Biochemist: Which surface does the binder cover? The target is a bacterial GIY-YIG domain-containing protein, and the binder is a nanobody, numbered sequentially rather than by an antibody scheme.

Target: MTKNNHFIYILTNKNHTTFYVGRTIDLIQRIYTHRQKLVEGFTKKYNLTKLVYFESGGDFESSLARERKIKKYCRAWKKNLIESINPEWKDLYNLITKT

Starting binder: QVQLVESGGGLVQAGDSLRLSCAASGRTSRLYNMAWFRQAPGKEREFVAAINLKGGSTYYADSVRGRFTISKDNAKNTVNLRMNSLKSEDTAIYYCAASTLNLRSMVGEERFYEYWGQGTQVTVSS

Co-folded model of the target and the binder:
């Protein structure tokens, strides 16, 4: 998690019915702000605070392209992507902050 | 829901071999990755080796590559670490760990392991 430090992530609600795809250079801080509802917008409005997916991207351009691609996935494809690393749909925030 | 128990630690001479085992019990069908980590006195815990329980892929830290082999025994729900050509630098408490995540490239990151054993001491004398 050091070089090429862009991340793509997916947040969802308790019932896994609504998804938000985002990109950031500081994953822990960005998810913290979503969980504290400190940013106006979609995730605050729909209570999307559960981190269910992330990947380490490449540089800025490749991470931007990847984010755009995943945003266009239908719900089933987003679920498949999430389940590829997180089959039990655990909230990953508590894991990434333990260090 | 998952318990891990390490065994096989002990005192050996440099150059010797040793085999560690980790027995998993409980709801083990939930597990996707198992790994060994180790912690020497005064050091941070470090990754040693991991195995994907579904596909069998194995992963090794650079410091042990070529000397250590991780394997699984499906019949006994155990994962083994065969340690050859042991060095004094291998002296540590060895921990078994397990995760319900398919960690892929993240297998070396201890924060993603939800279940941990109590550790077994390996001491390599010169």

Structural biologist: It covers the target's helices and loops from Ser84 to Ile96, plus Phe54 on a strand and Met1, mostly using CDR3. Nothing here is measured; structures and binding effects alike come from a model. Each round starts from the parent, the best design so far.

Biochemist: Binder Leu101, in CDR3, rests against target Asn86, Leu92 and Leu95. Does Leu101Ile sacrifice binding strength?

Structural biologist: Yes, predicted strength falls, and no reliable pose emerges. Isoleucine is just as large but branches nearer the backbone, so shape probably matters here.

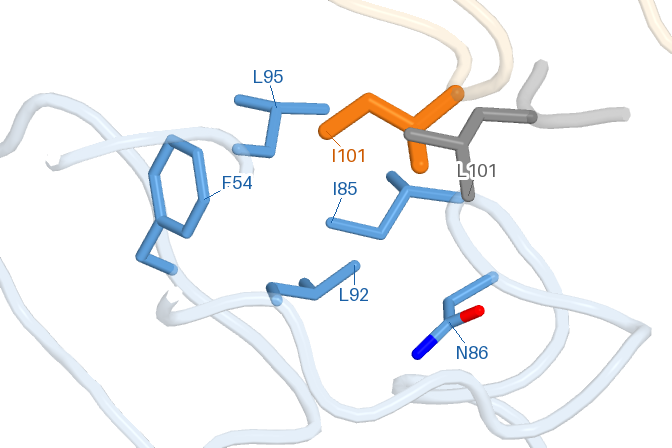
Leu101Ile, with the old side chain gray, the new one orange, and target residues including Asn86, Leu92 and Leu95 blue. In every panel, a dashed line is a polar contact in that particular model; some don't hold up in repeat predictions, and the text doesn't count them.

Biochemist: Would Leu101Phe, at that same patch, likely compromise the binder's hold?

Structural biologist: Yes, severely, in the prediction. The binder cannot be placed with confidence; the rigid ring may be too bulky for the space leucine fills.

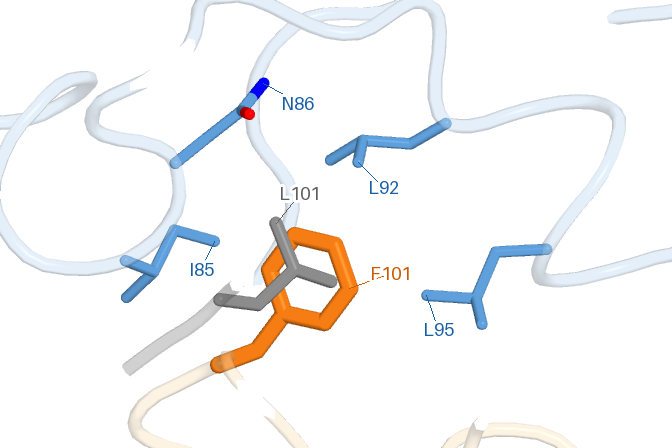
Leu101Phe beside target Ile85, Asn86, Leu92 and Leu95.

Biochemist: Binder Arg104, in CDR3, only grazes target Ser84. Is Arg104Phe good or bad for binding?

Structural biologist: Bad, as modelled. The variant has no dependable pose, and so faint an original contact doesn't explain the loss.

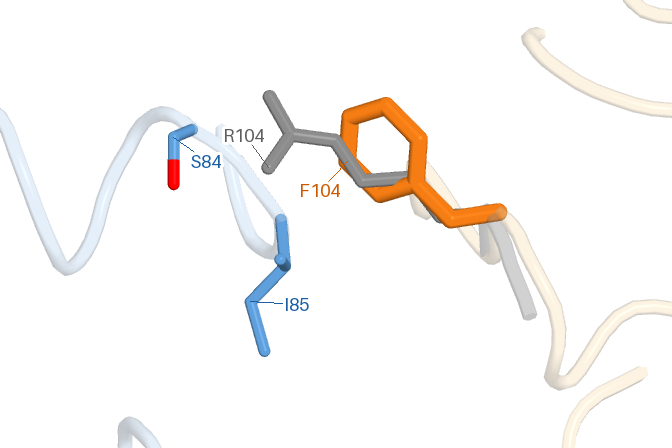
Arg104Phe laid onto the parent's pose, near target Ser84 and Ile85.

Biochemist: Binder Arg111, in CDR3, touches target Met1 and Ile96 and hydrogen-bonds to the latter's backbone. Does Arg111Tyr make it bind better?

Structural biologist: No, it is predicted to bind worse, with its placement uncertain. Tyrosine may be unable to reach that backbone as the flexible arginine does.

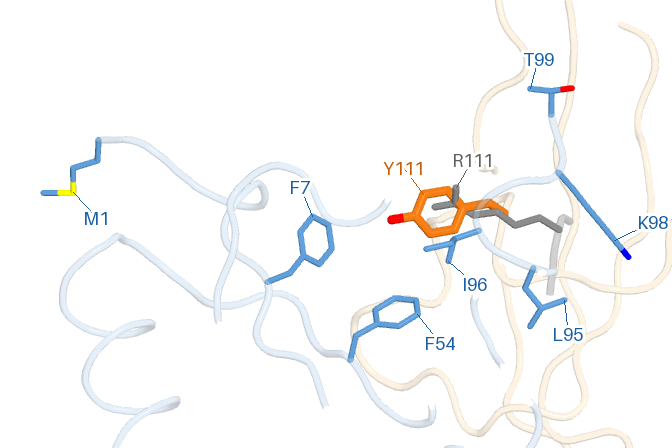
Arg111Tyr among target residues including Met1, Ile96 and Lys98.

Biochemist: Binder Glu114, in CDR3, forms a salt bridge with target Lys90. Does Glu114Met give up strength?

Structural biologist: Yes, a great deal of computed strength. The new contacts are unresolved, but a neutral side chain cannot keep the salt bridge, which is the likely cost.

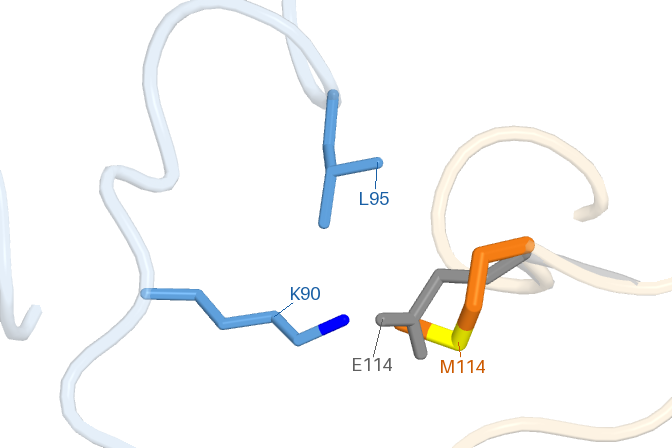
Glu114Met laid onto the parent's pose, near target Lys90 and Leu95.

Biochemist: Binder Glu110, in CDR3, has no lasting contact with the target. Would Glu110Tyr loosen the hold?

Structural biologist: Unlikely; the hold is predicted to tighten, and this becomes the parent. Tyr110 lies against target Thr99 and hydrogen-bonds to its backbone, while binder Arg111 gains backbone-mediated hydrogen bonds with target Lys98. The replacement seems to extend the interface along the target's tail.

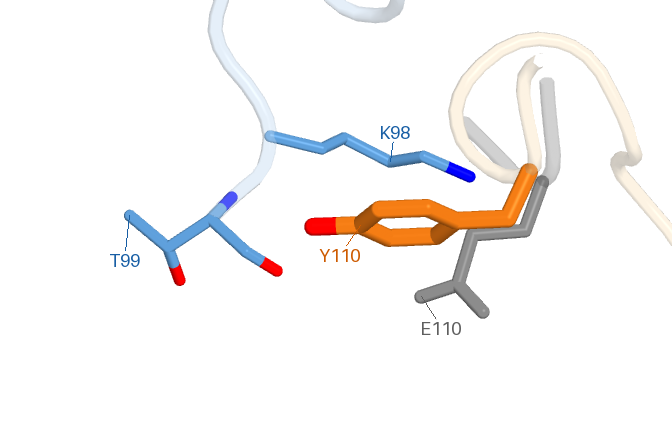
Glu110Tyr beside target Lys98 and Thr99.

Biochemist: On that parent, is Glu114Trp, replacing the partner of target Lys90, good or bad?

Structural biologist: Very bad for predicted binding, with no trustworthy pose. Tryptophan and methionine differ in shape but both lack the negative charge, which points again to the salt bridge.

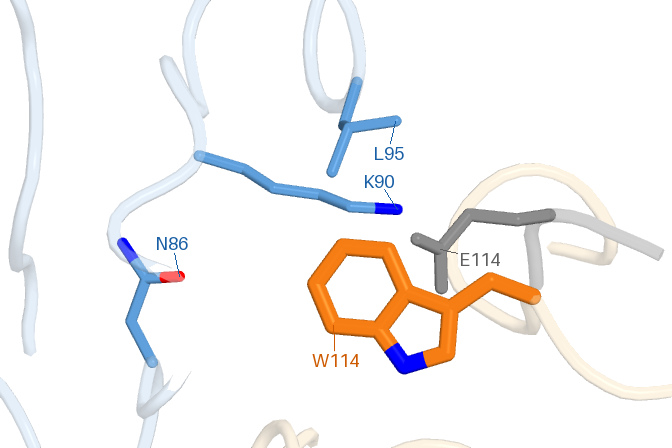
Glu114Trp beside target Asn86, Lys90 and Leu95.

Biochemist: Binder Phe112, in CDR3, nestles against target Met1, Phe54, Leu95 and Ile96. Does Phe112Trp improve binding?

Structural biologist: No, modelled binding is far worse, and the binder finds no clear position. The larger ring probably overfills this hydrophobic patch.

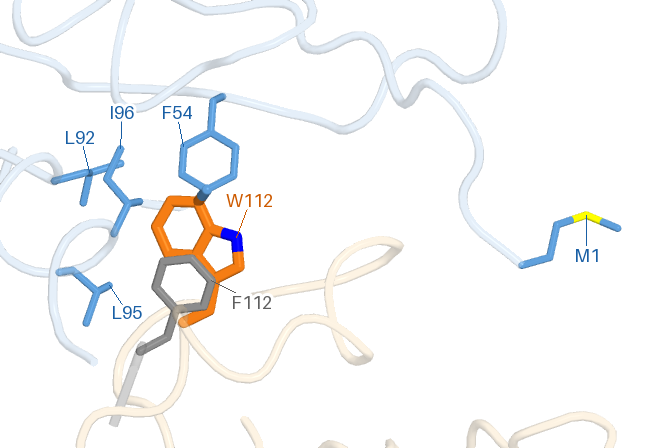
Phe112Trp among target Met1, Phe54, Leu92, Leu95 and Ile96.

Biochemist: Binder Asn102, in CDR3, hydrogen-bonds to the backbone of target Ser84. It also touches target Ile85, bonding backbone to backbone. Does Asn102Leu sacrifice strength?

Structural biologist: Yes, the predicted loss is large. No convincing arrangement appears, but leucine's side chain cannot hydrogen-bond, so it presumably forfeits the link to Ser84.

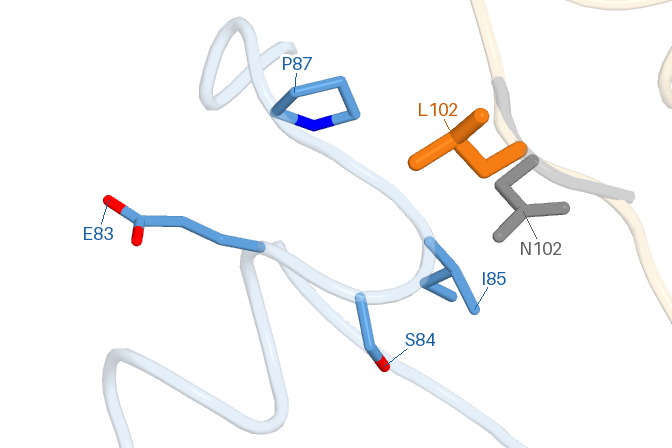
Asn102Leu beside target Glu83, Ser84, Ile85 and Pro87.

Biochemist: Binder Met106, in CDR3, leans on target Phe54. Would Met106Tyr compromise the hold?

Structural biologist: Unlikely; a firmer hold is expected, and Tyr106 joins Tyr110 in the parent. It keeps the Phe54 contact and hydrogen-bonds to both the backbone and side chain of target Ser56. A ring tipped with a hydroxyl seems to suit a greasy spot with a polar rim.

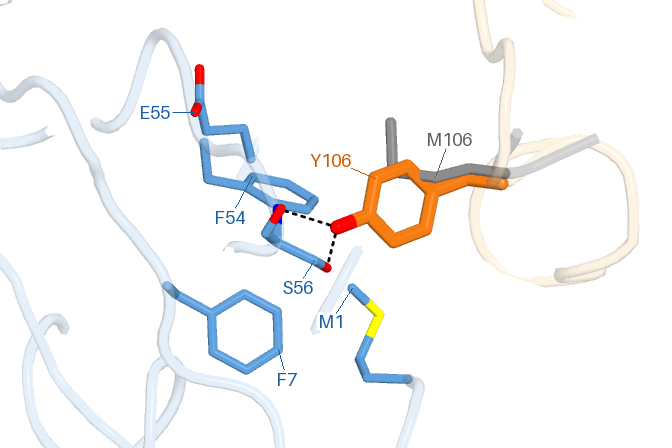
Met106Tyr among target residues including Phe54, Glu55 and Ser56.

Biochemist: In this parent, binder Thr100, in CDR3, touches target Glu88 and hydrogen-bonds to target Lys90. Good or bad for binding: Thr100Asn?

Structural biologist: Bad by a wide margin, the model says, and the pose is in doubt. Asparagine can hydrogen-bond too, so threonine's compact, branched shape may be what counts.

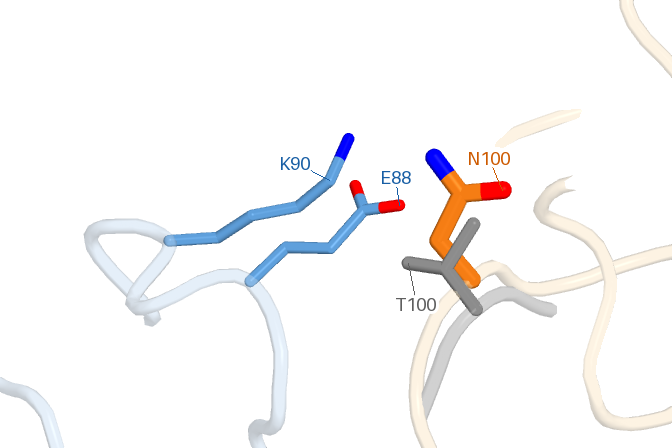
Thr100Asn beside target Glu88 and Lys90.

Biochemist: Does Thr100Tyr, facing the same two residues, make it bind better?

Structural biologist: No, computed binding drops sharply, leaving no firm picture of the contacts. Tyrosine keeps a hydroxyl but carries it much farther out, on a ring that may not fit.

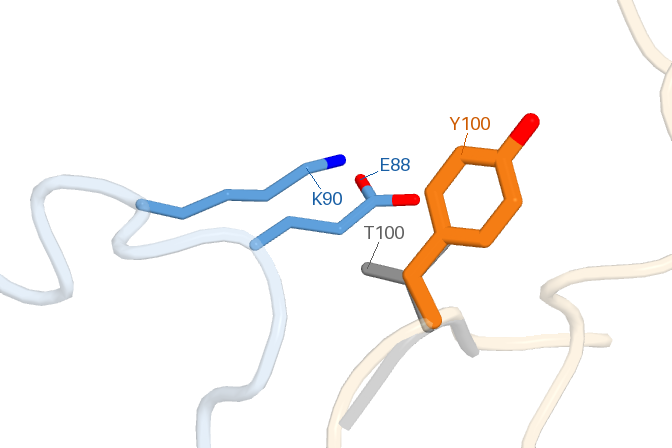
Thr100Tyr laid onto the parent's pose, near target Glu88 and Lys90.

Biochemist: Back at binder Asn102, which bonds to target Ser84 and Ile85, does Asn102Asp cost strength?

Structural biologist: Yes, predicted strength falls steeply, without a settled pose. Aspartate keeps the shape but adds a charge and, like leucine, has no side-chain hydrogen-bond donor. That suggests the target's backbone needs the amide to donate one.

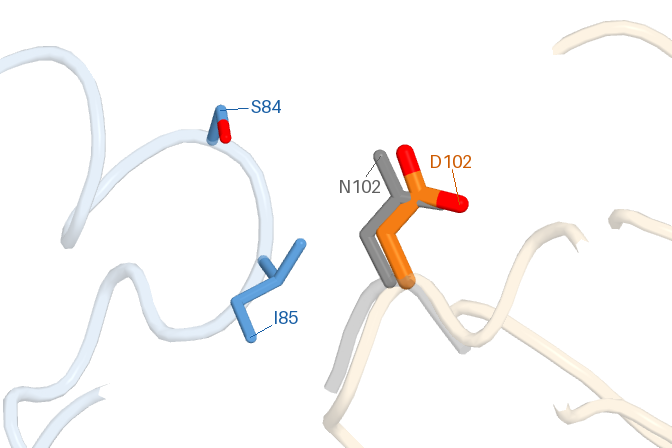
Asn102Asp beside target Ser84 and Ile85.

Biochemist: Binder Phe112 now contacts target Phe54, Leu95 and Ile96. Would Phe112Met weaken the hold?

Structural biologist: Unlikely; the modelled hold strengthens, so Met112 is carried forward. It touches Phe54 and Leu95 but no longer Ile96, so contacts alone don't explain the gain. Perhaps a flexible chain settles more easily than a ring, which would also fit the tryptophan result.

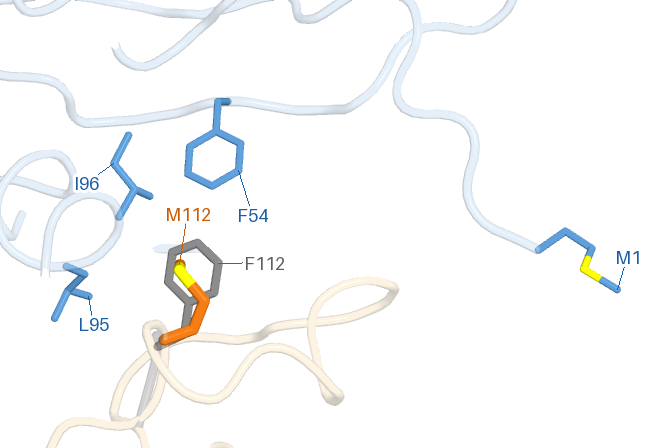
Phe112Met among target Met1, Phe54, Leu95 and Ile96.

Biochemist: Binder Arg30, in CDR1, lies against target Glu88 in a salt bridge, but also near the positive target Lys90. Is Arg30Glu good or bad?

Structural biologist: Bad for predicted binding. Glu30 still touches Glu88, probably turning attraction into repulsion. Elsewhere, binder Arg104 gains a hydrogen bond to the backbone of target Ser84, while binder Glu114 loses its packing against Lys90.

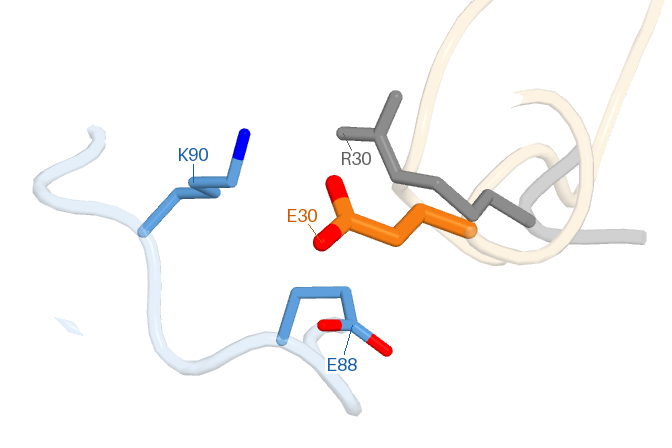
Arg30Glu beside target Glu88 and Lys90.

Biochemist: In the current parent, binder Arg104 hydrogen-bonds to target Ser84 and touches target Ile85. Does Arg104Thr raise binding?

Structural biologist: No, computed binding stays about the same, and the parent keeps arginine. Thr104 makes no persistent target contact, so those interactions appear dispensable.

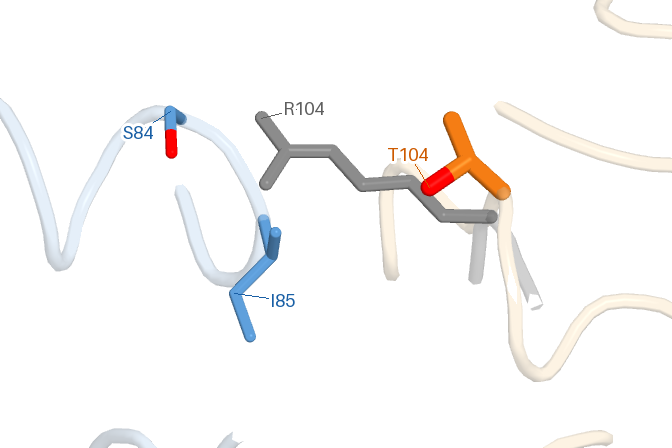
Arg104Thr near target Ser84 and Ile85.

Biochemist: With arginine making those contacts, does Arg104Phe sacrifice strength in this parent?

Structural biologist: Yes, and here the predicted loss is large. Phe104 touches Ile85 without bonding to Ser84. Threonine loses that bond harmlessly, so the bulky, nonpolar ring is the likelier problem, in both parents.

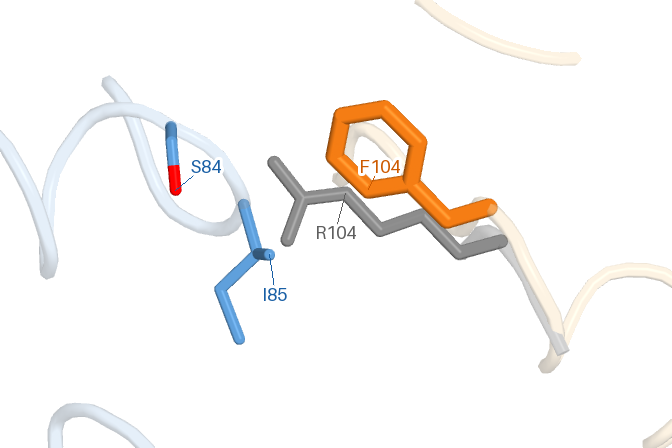
Arg104Phe beside target Ser84 and Ile85.

Biochemist: Binder Thr100 now touches only target Glu88. Would Thr100Met compromise the hold?

Structural biologist: Yes, a weaker hold is expected, although Met100 touches both Glu88 and target Lys90. The contacts don't account for that, but every replacement tried here is larger than threonine, so space may be limited.

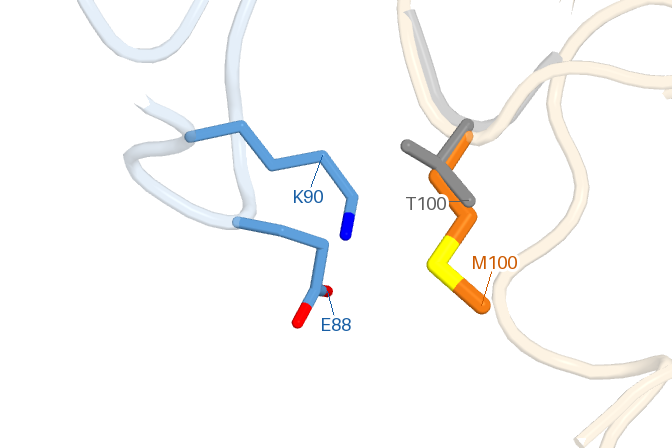
Thr100Met beside target Glu88 and Lys90.

Biochemist: Which design comes out best overall?

Structural biologist: The one carrying Met106Tyr, Glu110Tyr and Phe112Met. Its predicted binding is far better than the starting binder's, with moderate confidence in the interface. Tyr110 no longer shows a steady target contact, though binder Arg111 and Tyr113 both hydrogen-bond with target Lys98.

Final binder: QVQLVESGGGLVQAGDSLRLSCAASGRTSRLYNMAWFRQAPGKEREFVAAINLKGGSTYYADSVRGRFTISKDNAKNTVNLRMNSLKSEDTAIYYCAASTLNLRSYVGEYRMYEYWGQGTQVTVSS

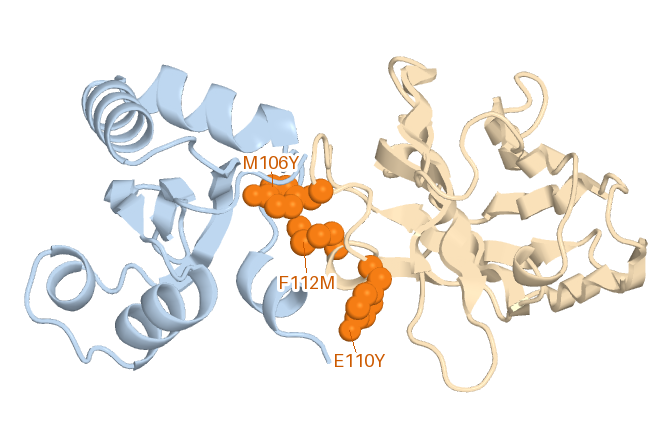
The whole final complex, with the target pale blue, the binder pale orange, and the side chains from Met106Tyr, Glu110Tyr and Phe112Met as orange spheres.

Biochemist: So what does this target want from a binder?

Structural biologist: The predictions favor a closely fitted hydrophobic center: binder Leu101 against target Asn86 and Leu92, a flexible Met112 against target Phe54 and Leu95, and Tyr106 spanning target Phe54 and Ser56.

Around it, they favor matched polar partners: the amide of binder Asn102 at target Ser84, a negative charge at binder position 114 for target Lys90, and a positive one at position 30 for target Glu88. Near the target's tail they prefer binder Tyr110 and Arg111, and at binder position 100 a compact threonine. Position 104 accepts arginine or threonine.

They argue against removing either salt bridge, replacing the amide at 102, enlarging 100 or shifting the branch at 101. They also disfavor phenylalanine at 101 or 104, tyrosine at 111 and tryptophan at 112. Among these replacements, a new ring helps predicted binding only where it also arrives with new hydrogen bonds.